The surface this binder covers on glutathione peroxidase is built largely from loops, with a short helix and a few strand residues alongside. It offers a hydrophobic patch of isoleucine, proline, phenylalanine and leucine, together with polar and charged side chains that can form hydrogen bonds and salt bridges.

Target sequence: MTEPETTPPVETVAAGDVPPDHLAINPRSPHFDAEKLRRGIGIRFKGVVRNNVEEYCISEGWVRVQAGRTTDRKGNPLTLKLTGPVEAWYEDLGENPPVAKI

The starting design is a helical minibinder of 79 residues: SRKEWRRNLVRAAREFAEDPKEESPETLKKYEEVIEVLLSVLGGDEEIRRLLERLKRVKPNSREAREIFKRIEEILEAQ

The predicted pose of the binder on its target:
Amino acid sequence: MTEPETTPPVETVAAGDVPPDHLAINPRSPHFDAEKLRRGIGIRFKGVVRNNVEEYCISEGWVRVQAGRTTDRKGNPLTLKLTGPVEAWYEDLGENPPVAKI
Amino acid sequence: SRKEWRRNLVRAAREFAEDPKEESPETLKKYEEVIEVLLSVLGGDEEIRRLLERLKRVKPNSREAREIFKRIEEILEAQ
């Protein structure tokens, strides 16, 4: 007899030394956190490590990326919000760090 | 990911420094925090460390600050 596949709350997965649920590299963002950022943050989205991630939220399942050199009509960098599974880890823990994920 | 993360951080820092909005005490304190993040992530490279220490001593959107960011980005590109 097998138990239902109901997933446990995300807090149990985040028990290790892992990045916060929501983090941004834009210093003007309320989610900027210098102490956490200075550890280095690896980010995986939909199973693939992403370049140009400016912000993520694991519980809501999205990342925000800069779309290369694309700008809006006022010259501001264009960003895209992409939805899907997000994983994050601290880079200062060497190989096989604990991973924050749902 | 470390290489990609490093480049993203430097670009975000440069864009923050080049934002013409204001040089309030709060903005300057945040800029100092940003430089400390860069020192922590990139300071293993002695040339980059020296550049970042100098960046602490120049005006944020000055010509000298922009040249420092450019040099750091060049070093990272070469790695």

All structures and binding outcomes described here are computed, and none has been tested by experiment.

The binder meets the target with its first two helices. On helix 1, W5, L9 and A12 gather around the target's I25, and F16 lies against the target's P27 and R28. The binder's R11 and D19 form salt bridges with the target's E54 and R28, respectively. Helix 2 covers the target's P27, F32, A34, L37 and R38. Each round makes one or two swaps in the best binder so far, called the reference, and is judged against it.

Round 1 makes the swaps L9G and R11N, and predicted binding moves sharply downward. In the reference, L9 rests on the target's I25, while R11 pairs with the target's E54 and hydrogen-bonds to its Q66. The variant cannot be placed reliably on the target, so its contacts are unknown. Glycine removes a hydrophobic side chain and tends to loosen a helix, and asparagine lacks arginine's charge and reach, so either swap could be responsible. Neither is kept.

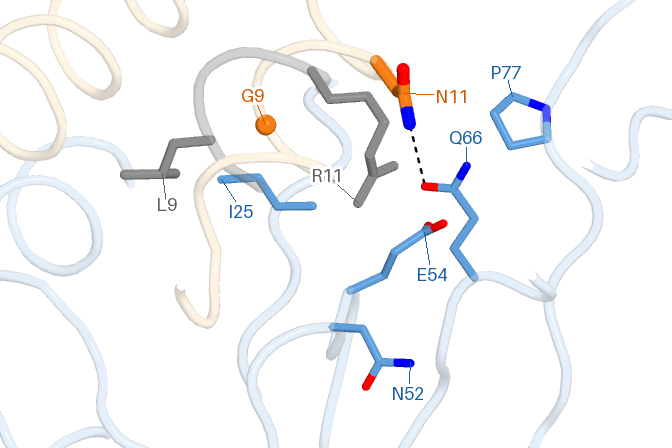
R11N and L9G near the target's I25, E54 and Q66, with old side chains in gray, new ones in orange and target residues in blue. In every panel, a dashed line is a polar contact in that particular model; a bond that most other predictions lack is treated as absent in the text.

Round 2 combines R2Q with F16I. In silico, affinity falls far below that of the reference. Before the swaps, R2 leans on the target's E91 and F16 on its P27 and R28; afterward, no dependable binding arrangement emerges. An aromatic ring suits the flat face of a proline, and a shorter, branched isoleucine may cover it poorly, though the two swaps cannot be separated here. The starting design remains the reference.

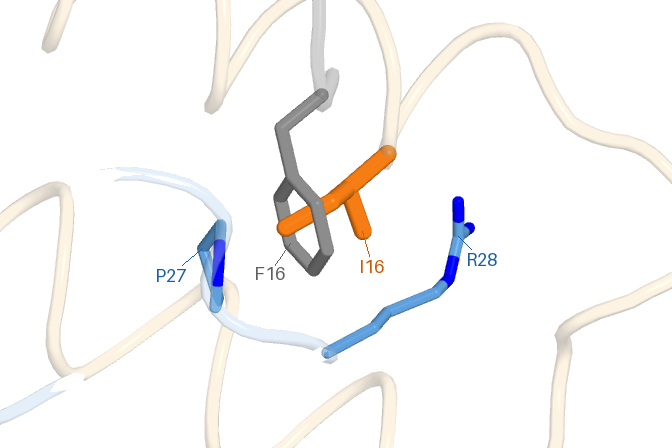
F16I beside the target's P27 and R28.

Carrying E4T and K30P in round 3, the binder is predicted to be severely impaired in binding. E4 ordinarily touches the target's N51, and K30 lies along its P27 and F32. The variant's position on the target is uncertain. Proline lacks the backbone hydrogen that a helix uses and may distort helix 2, while threonine is a poorer helix former than glutamate. Both swaps are dropped.

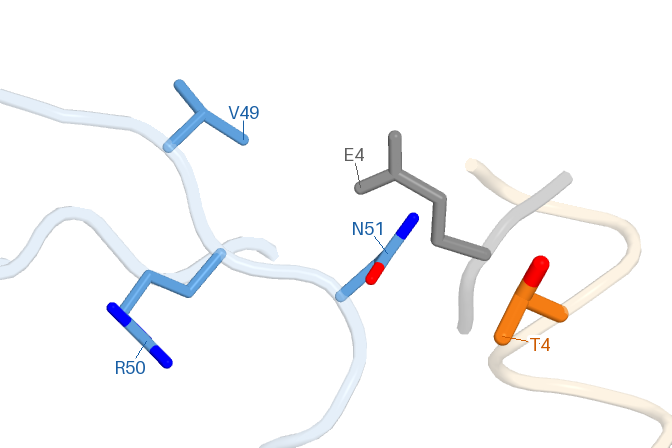
E4T with the target's V49, R50 and N51.

Relative to the reference, R2N and P20V in round 4 seem to favor complex formation in the model. N2 keeps arginine's contact with the target's E91 and adds a hydrogen bond to it. In the binder's loop, P20 has no lasting contact, whereas V20 just grazes the target's R28. Nearby, the binder's D19 loses its salt bridge to that arginine. The new hydrogen bond or a change in the loop could outweigh this loss, but neither swap can be credited alone. Both enter the new reference.

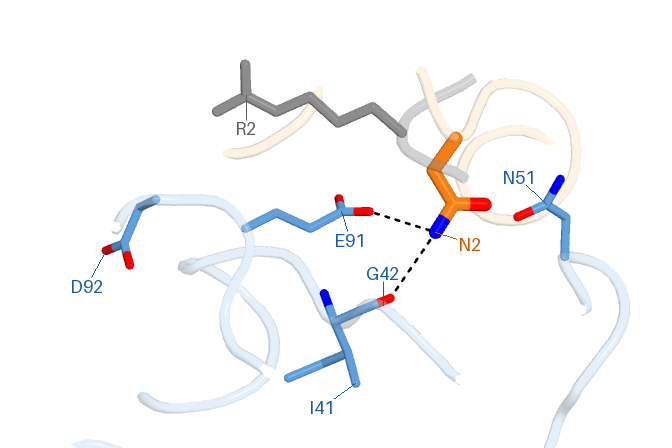
R2N among the target's I41, N51, E91 and D92.

Round 5 tests D19E and V34L, and the predicted verdict is a heavy loss. In the reference, D19 has a backbone hydrogen bond with the target's R28, and V34 sits against its P27. Both swaps preserve chemical character while adding a carbon, yet the model finds no convincing complex. Side-chain length or shape may matter at one or both sites. The reference stands.

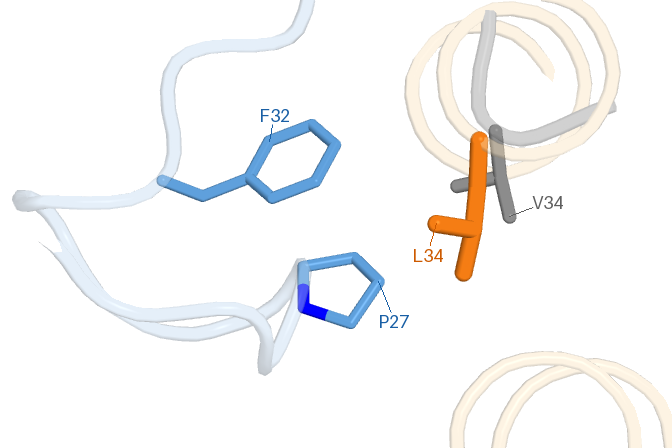
V34L next to the target's P27 and F32.

Round 6 pairs R11S with F16I, and the direction of computed binding is steeply downward. Serine is uncharged and probably too short to replace R11's links to the target's E54 and Q66, and isoleucine again removes the ring that covers the target's P27 and R28. There is no trustworthy placement from which to read new contacts. Both positions have now figured in two large losses, always with a second swap, and this pair is discarded too.

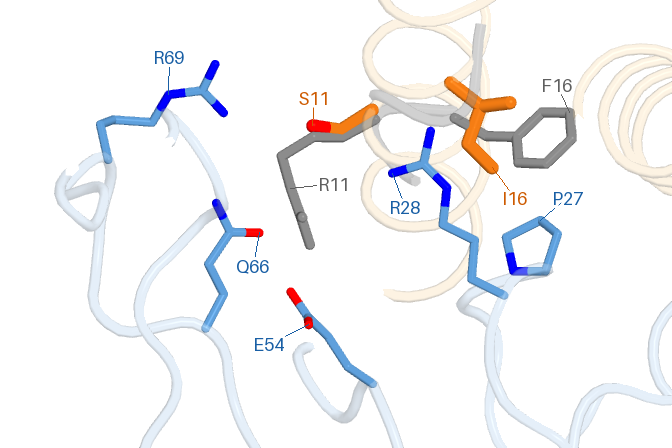
F16I and R11S with the target's P27, R28, E54 and Q66.

Round 7 makes the single swap S40I, and modeled affinity declines relative to the reference. The binder's S40 touches the target's R38 and hydrogen-bonds to its backbone. Isoleucine keeps the touch but has no hydroxyl for the bond. Farther away, the binder's E4 loses contact with the target's N52, and W5 loses a backbone hydrogen bond with the target's N51. These distant changes suggest that a bulky side chain here shifts how the whole binder sits. The swap is not kept.

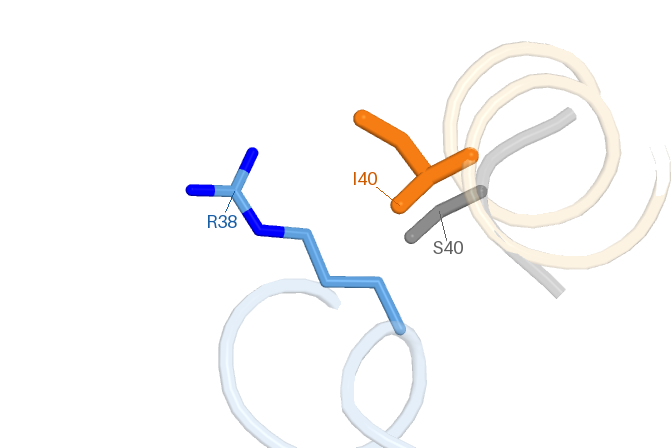
S40I beside the target's R38.

With F16W and K30A in round 8, the binder is expected to bind much more weakly than the reference. F16 and K30 both meet the target's P27, one from each helix, and also reach its R28 and F32, respectively. The variant settles into no reliable position. Tryptophan may be too large for the site, or alanine may give up useful packing by lysine's long hydrocarbon stem. Neither goes forward.

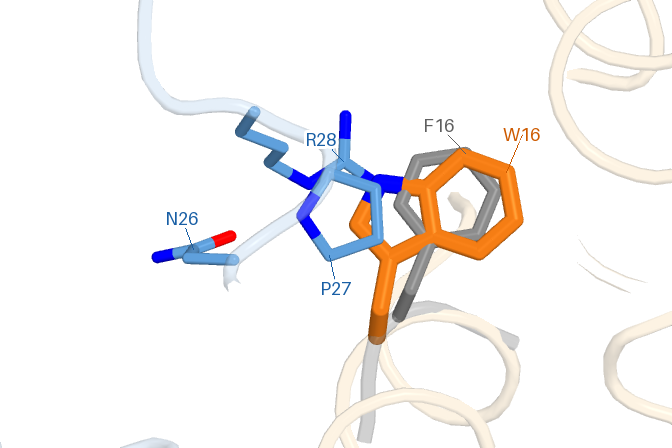
F16W near the target's N26, P27 and R28, with the variant laid onto the earlier design's pose.

In round 9, L9F is predicted to strongly disfavor complex formation relative to the reference. Leucine contacts the target's I25, while phenylalanine reaches the target's F32 and L37 as well. The contacts alone therefore do not explain the result. One possibility is that the rigid ring fits this hydrophobic patch less comfortably than leucine does, a reminder that touching more residues need not mean fitting better. L9 stays.

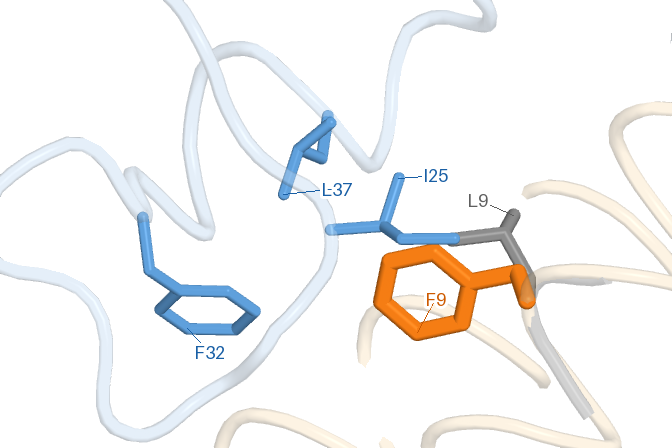
L9F among the target's I25, F32 and L37.

For N2S and N8W in round 10, the computed verdict is a large loss. Serine gives up N2's hydrogen bond and packing with the target's E91. N8 only brushes the target's I25, N51, N52 and V53, whereas tryptophan presses against its N52 and Q66. Meanwhile, the binder's E4 loses the target's N52, and R11 loses both its salt bridge with the target's E54 and its packing on Q66. The large ring may be displacing its neighbors, although N2S could share the blame. Both are set aside.

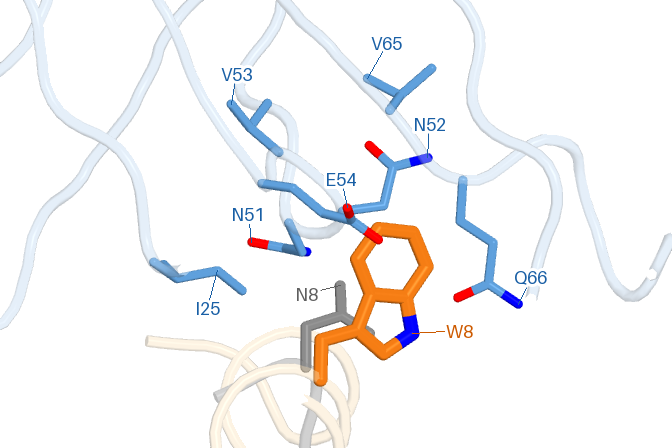
N8W with the target's I25, N51, N52, E54 and Q66.

Round 11 introduces W5R, and predicted binding moves upward. Tryptophan lies against the target's I25, G40 and I41 and shares a backbone hydrogen bond with its N51. Arginine instead forms a salt bridge with the target's E91, hydrogen-bonds to the backbone of its I41 and rests against its N51. The binder's N2 loses its hydrogen bond to the target's E91, E4 lets go of the target's N51, and R11 shifts its packing from the target's Q66 to P77. This swap stands alone, so the gain belongs to it, plausibly because a long, positive side chain suits the nearby carboxylate and backbone oxygens. R5 joins the reference.

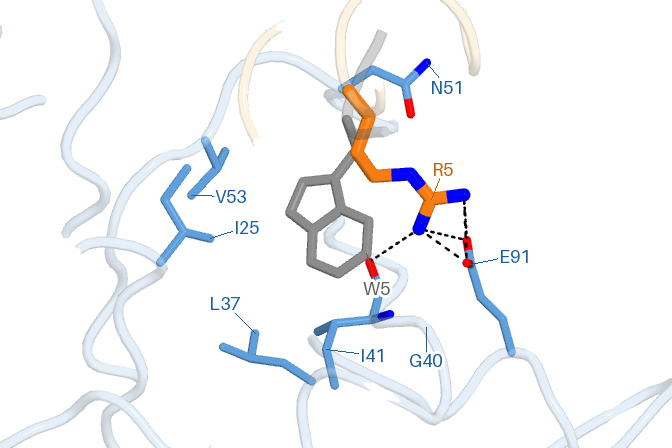
W5R among the target's I25, G40, I41, N51 and E91.

Round 12 brings L9Y and F16E, and in silico affinity drops far below the reference's. Tyrosine still meets the target's I25, as leucine does. Glutamate retains F16's contact with the target's P27 but loses its R28, forming no salt bridge despite the opposite charges. The binder's R11 regains packing with the target's Q66. Given round 9, a ring at position 9 may be costly in itself, so the share due to F16E is unclear. The reference is unchanged.

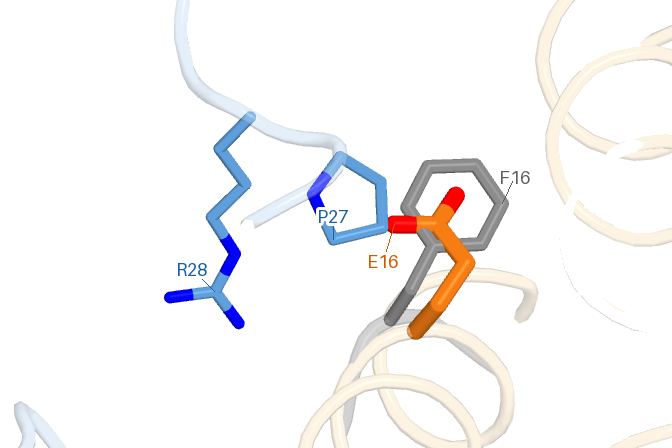
F16E beside the target's P27 and R28.

Bearing E15L and K30E in round 13, the binder is greatly impaired in modeled binding. E15 has only a glancing contact with the target's P77, while K30 lies across its P27 and F32. No credible complex is available for the variant. Glutamate would shorten the stem at position 30 and bring a negative charge close to those nonpolar rings, which may be unfavorable, but an effect of E15L cannot be excluded. Neither swap is retained.

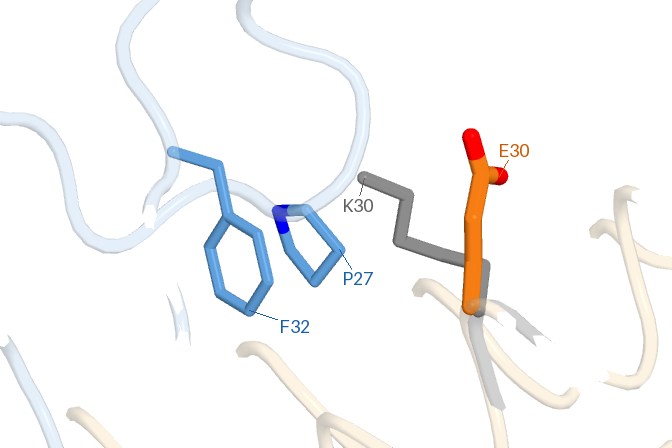
K30E near the target's P27 and F32, with the variant laid onto the earlier design's pose.

Compared with the reference, E46R in round 14 seems to leave predicted complex formation about the same. This position lies on the binder's third helix, and neither glutamate nor arginine makes a lasting contact with the target. Even a charge reversal apparently matters little at this distance from the interface. The reference keeps E46.

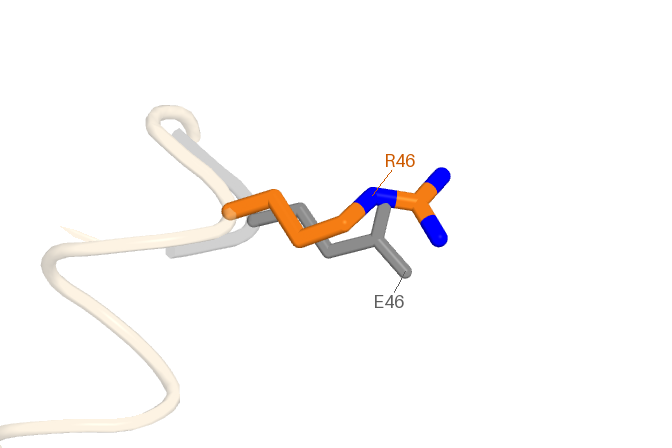
E46R, with no target residue close enough to be drawn.

Round 15 tries R5V with F16L, and the verdict is a large predicted loss. Valine touches the target's I25 and N52 but cannot reproduce R5's salt bridge to the target's E91 or its hydrogen bond to the target's I41 backbone. Leucine keeps F16's contact with the target's P27 and loses the one with R28. The binder's A12 also comes away from the target's I25. Each swap removes interactions, so both may contribute, and both are dropped.

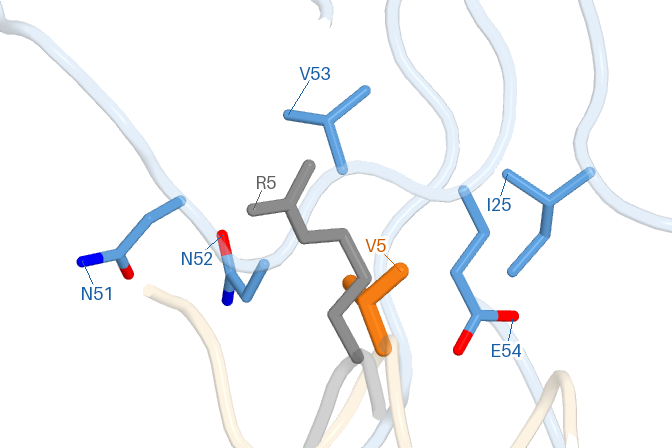
R5V near the target's I25, N51 and N52, with the old binder laid onto the new pose.

Round 16 makes E15V and S40G, and the direction of computed binding is upward. Where E15 merely skims the target's P77, valine nestles against G75 and N76 in the same target loop. Glycine at binder position 40 gives up serine's hydrogen bond and hardly meets the target's R38. That arginine loses contact with the binder's V37 but gains a salt bridge with its E36. The binder's D19 also pairs with the target's K74, and E4 returns to the target's N51. Closer packing on the loop, extra room near the arginine, or both may account for the gain. The two swaps are carried forward together.

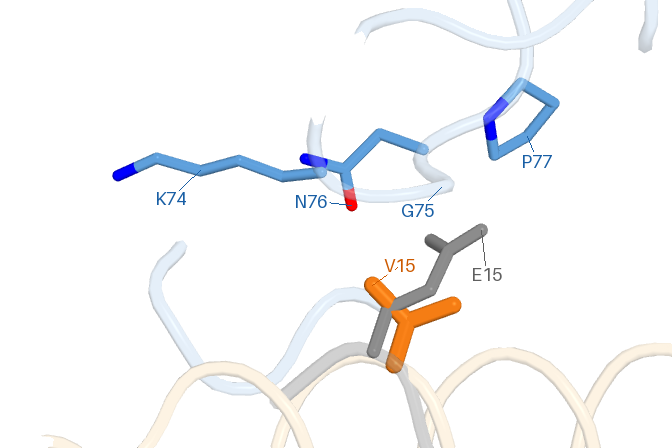
E15V alongside the target's K74, G75, N76 and P77.

Round 17 tests E36A, and in silico affinity is on par with the reference. Alanine removes the salt bridge with the target's R38 and leaves only a faint contact. That bridge thus appears to add little, perhaps because exposed charges are served nearly as well by water. The reference retains E36.

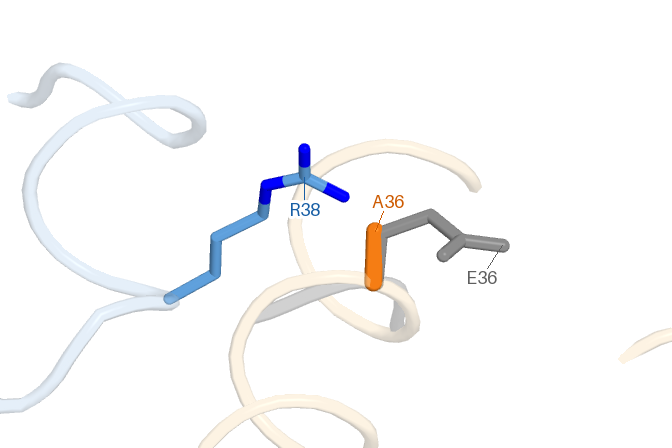
E36A beside the target's R38.

Carrying A12F and V15S in round 18, the binder is predicted to bind less well than the reference. Phenylalanine extends A12's contact with the target's I25 to its N26 and P27, while serine loses V15's hold on the target's G75 and N76. The binder's N8 also loses a hydrogen bond to the target's Q66, and R11 parts from the target's E54 and P77. The ring may push helix 1 out of place, or serine may release the loop. Neither swap is adopted.

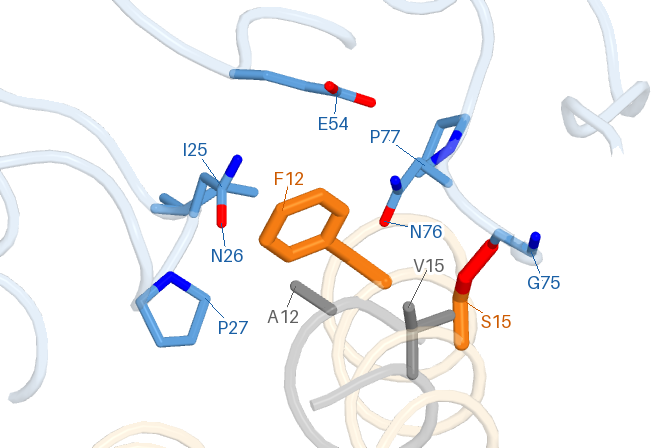
A12F and V15S with the target's I25, N26, P27, G75 and N76.

The best design overall is the reference from round 16, which carries R2N, W5R, E15V, P20V and S40G and is predicted to bind far better than the start, with a confidently modeled interface.

Final sequence: SNKERRRNLVRAARVFAEDVKEESPETLKKYEEVIEVLLGVLGGDEEIRRLLERLKRVKPNSREAREIFKRIEEILEAQ

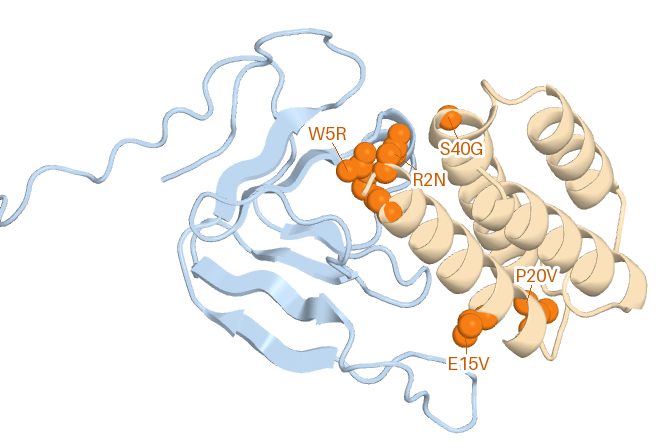
The whole final complex, with the target in pale blue, the binder in pale orange and side chains that differ from the start as orange spheres.

For this target, the predictions favor a closely fitted hydrophobic center flanked by long, charged side chains. On the binder's first helix, that means leucine at 9 and alanine at 12 over the target's I25, phenylalanine at 16 over its P27 and R28, and valine at 15 against its G75 and N76. Arginine at 5, paired with the target's E91, is the one improvement shown by a lone swap. Arginine at 11 reaches the target's E54, asparagine at 8 bonds to its Q66, and aspartate at 19 bridges its R28 and K74 in the final model. On helix 2, the binder's K30, V34 and V37 cover the target's P27, F32, A34 and L37, and a small residue is preferred at 40.

The predictions argue most directly against phenylalanine at binder position 9 and isoleucine at 40. Large rings at 8 or 12, and every replacement tried for the binder's R11, F16 or K30, also fare badly, though only in paired swaps. The charges at binder positions 36 and 46 appear to matter little. Where a larger ring adds contacts on this surface, the design fares worse, so the predictions favor matching the available space over adding bulk.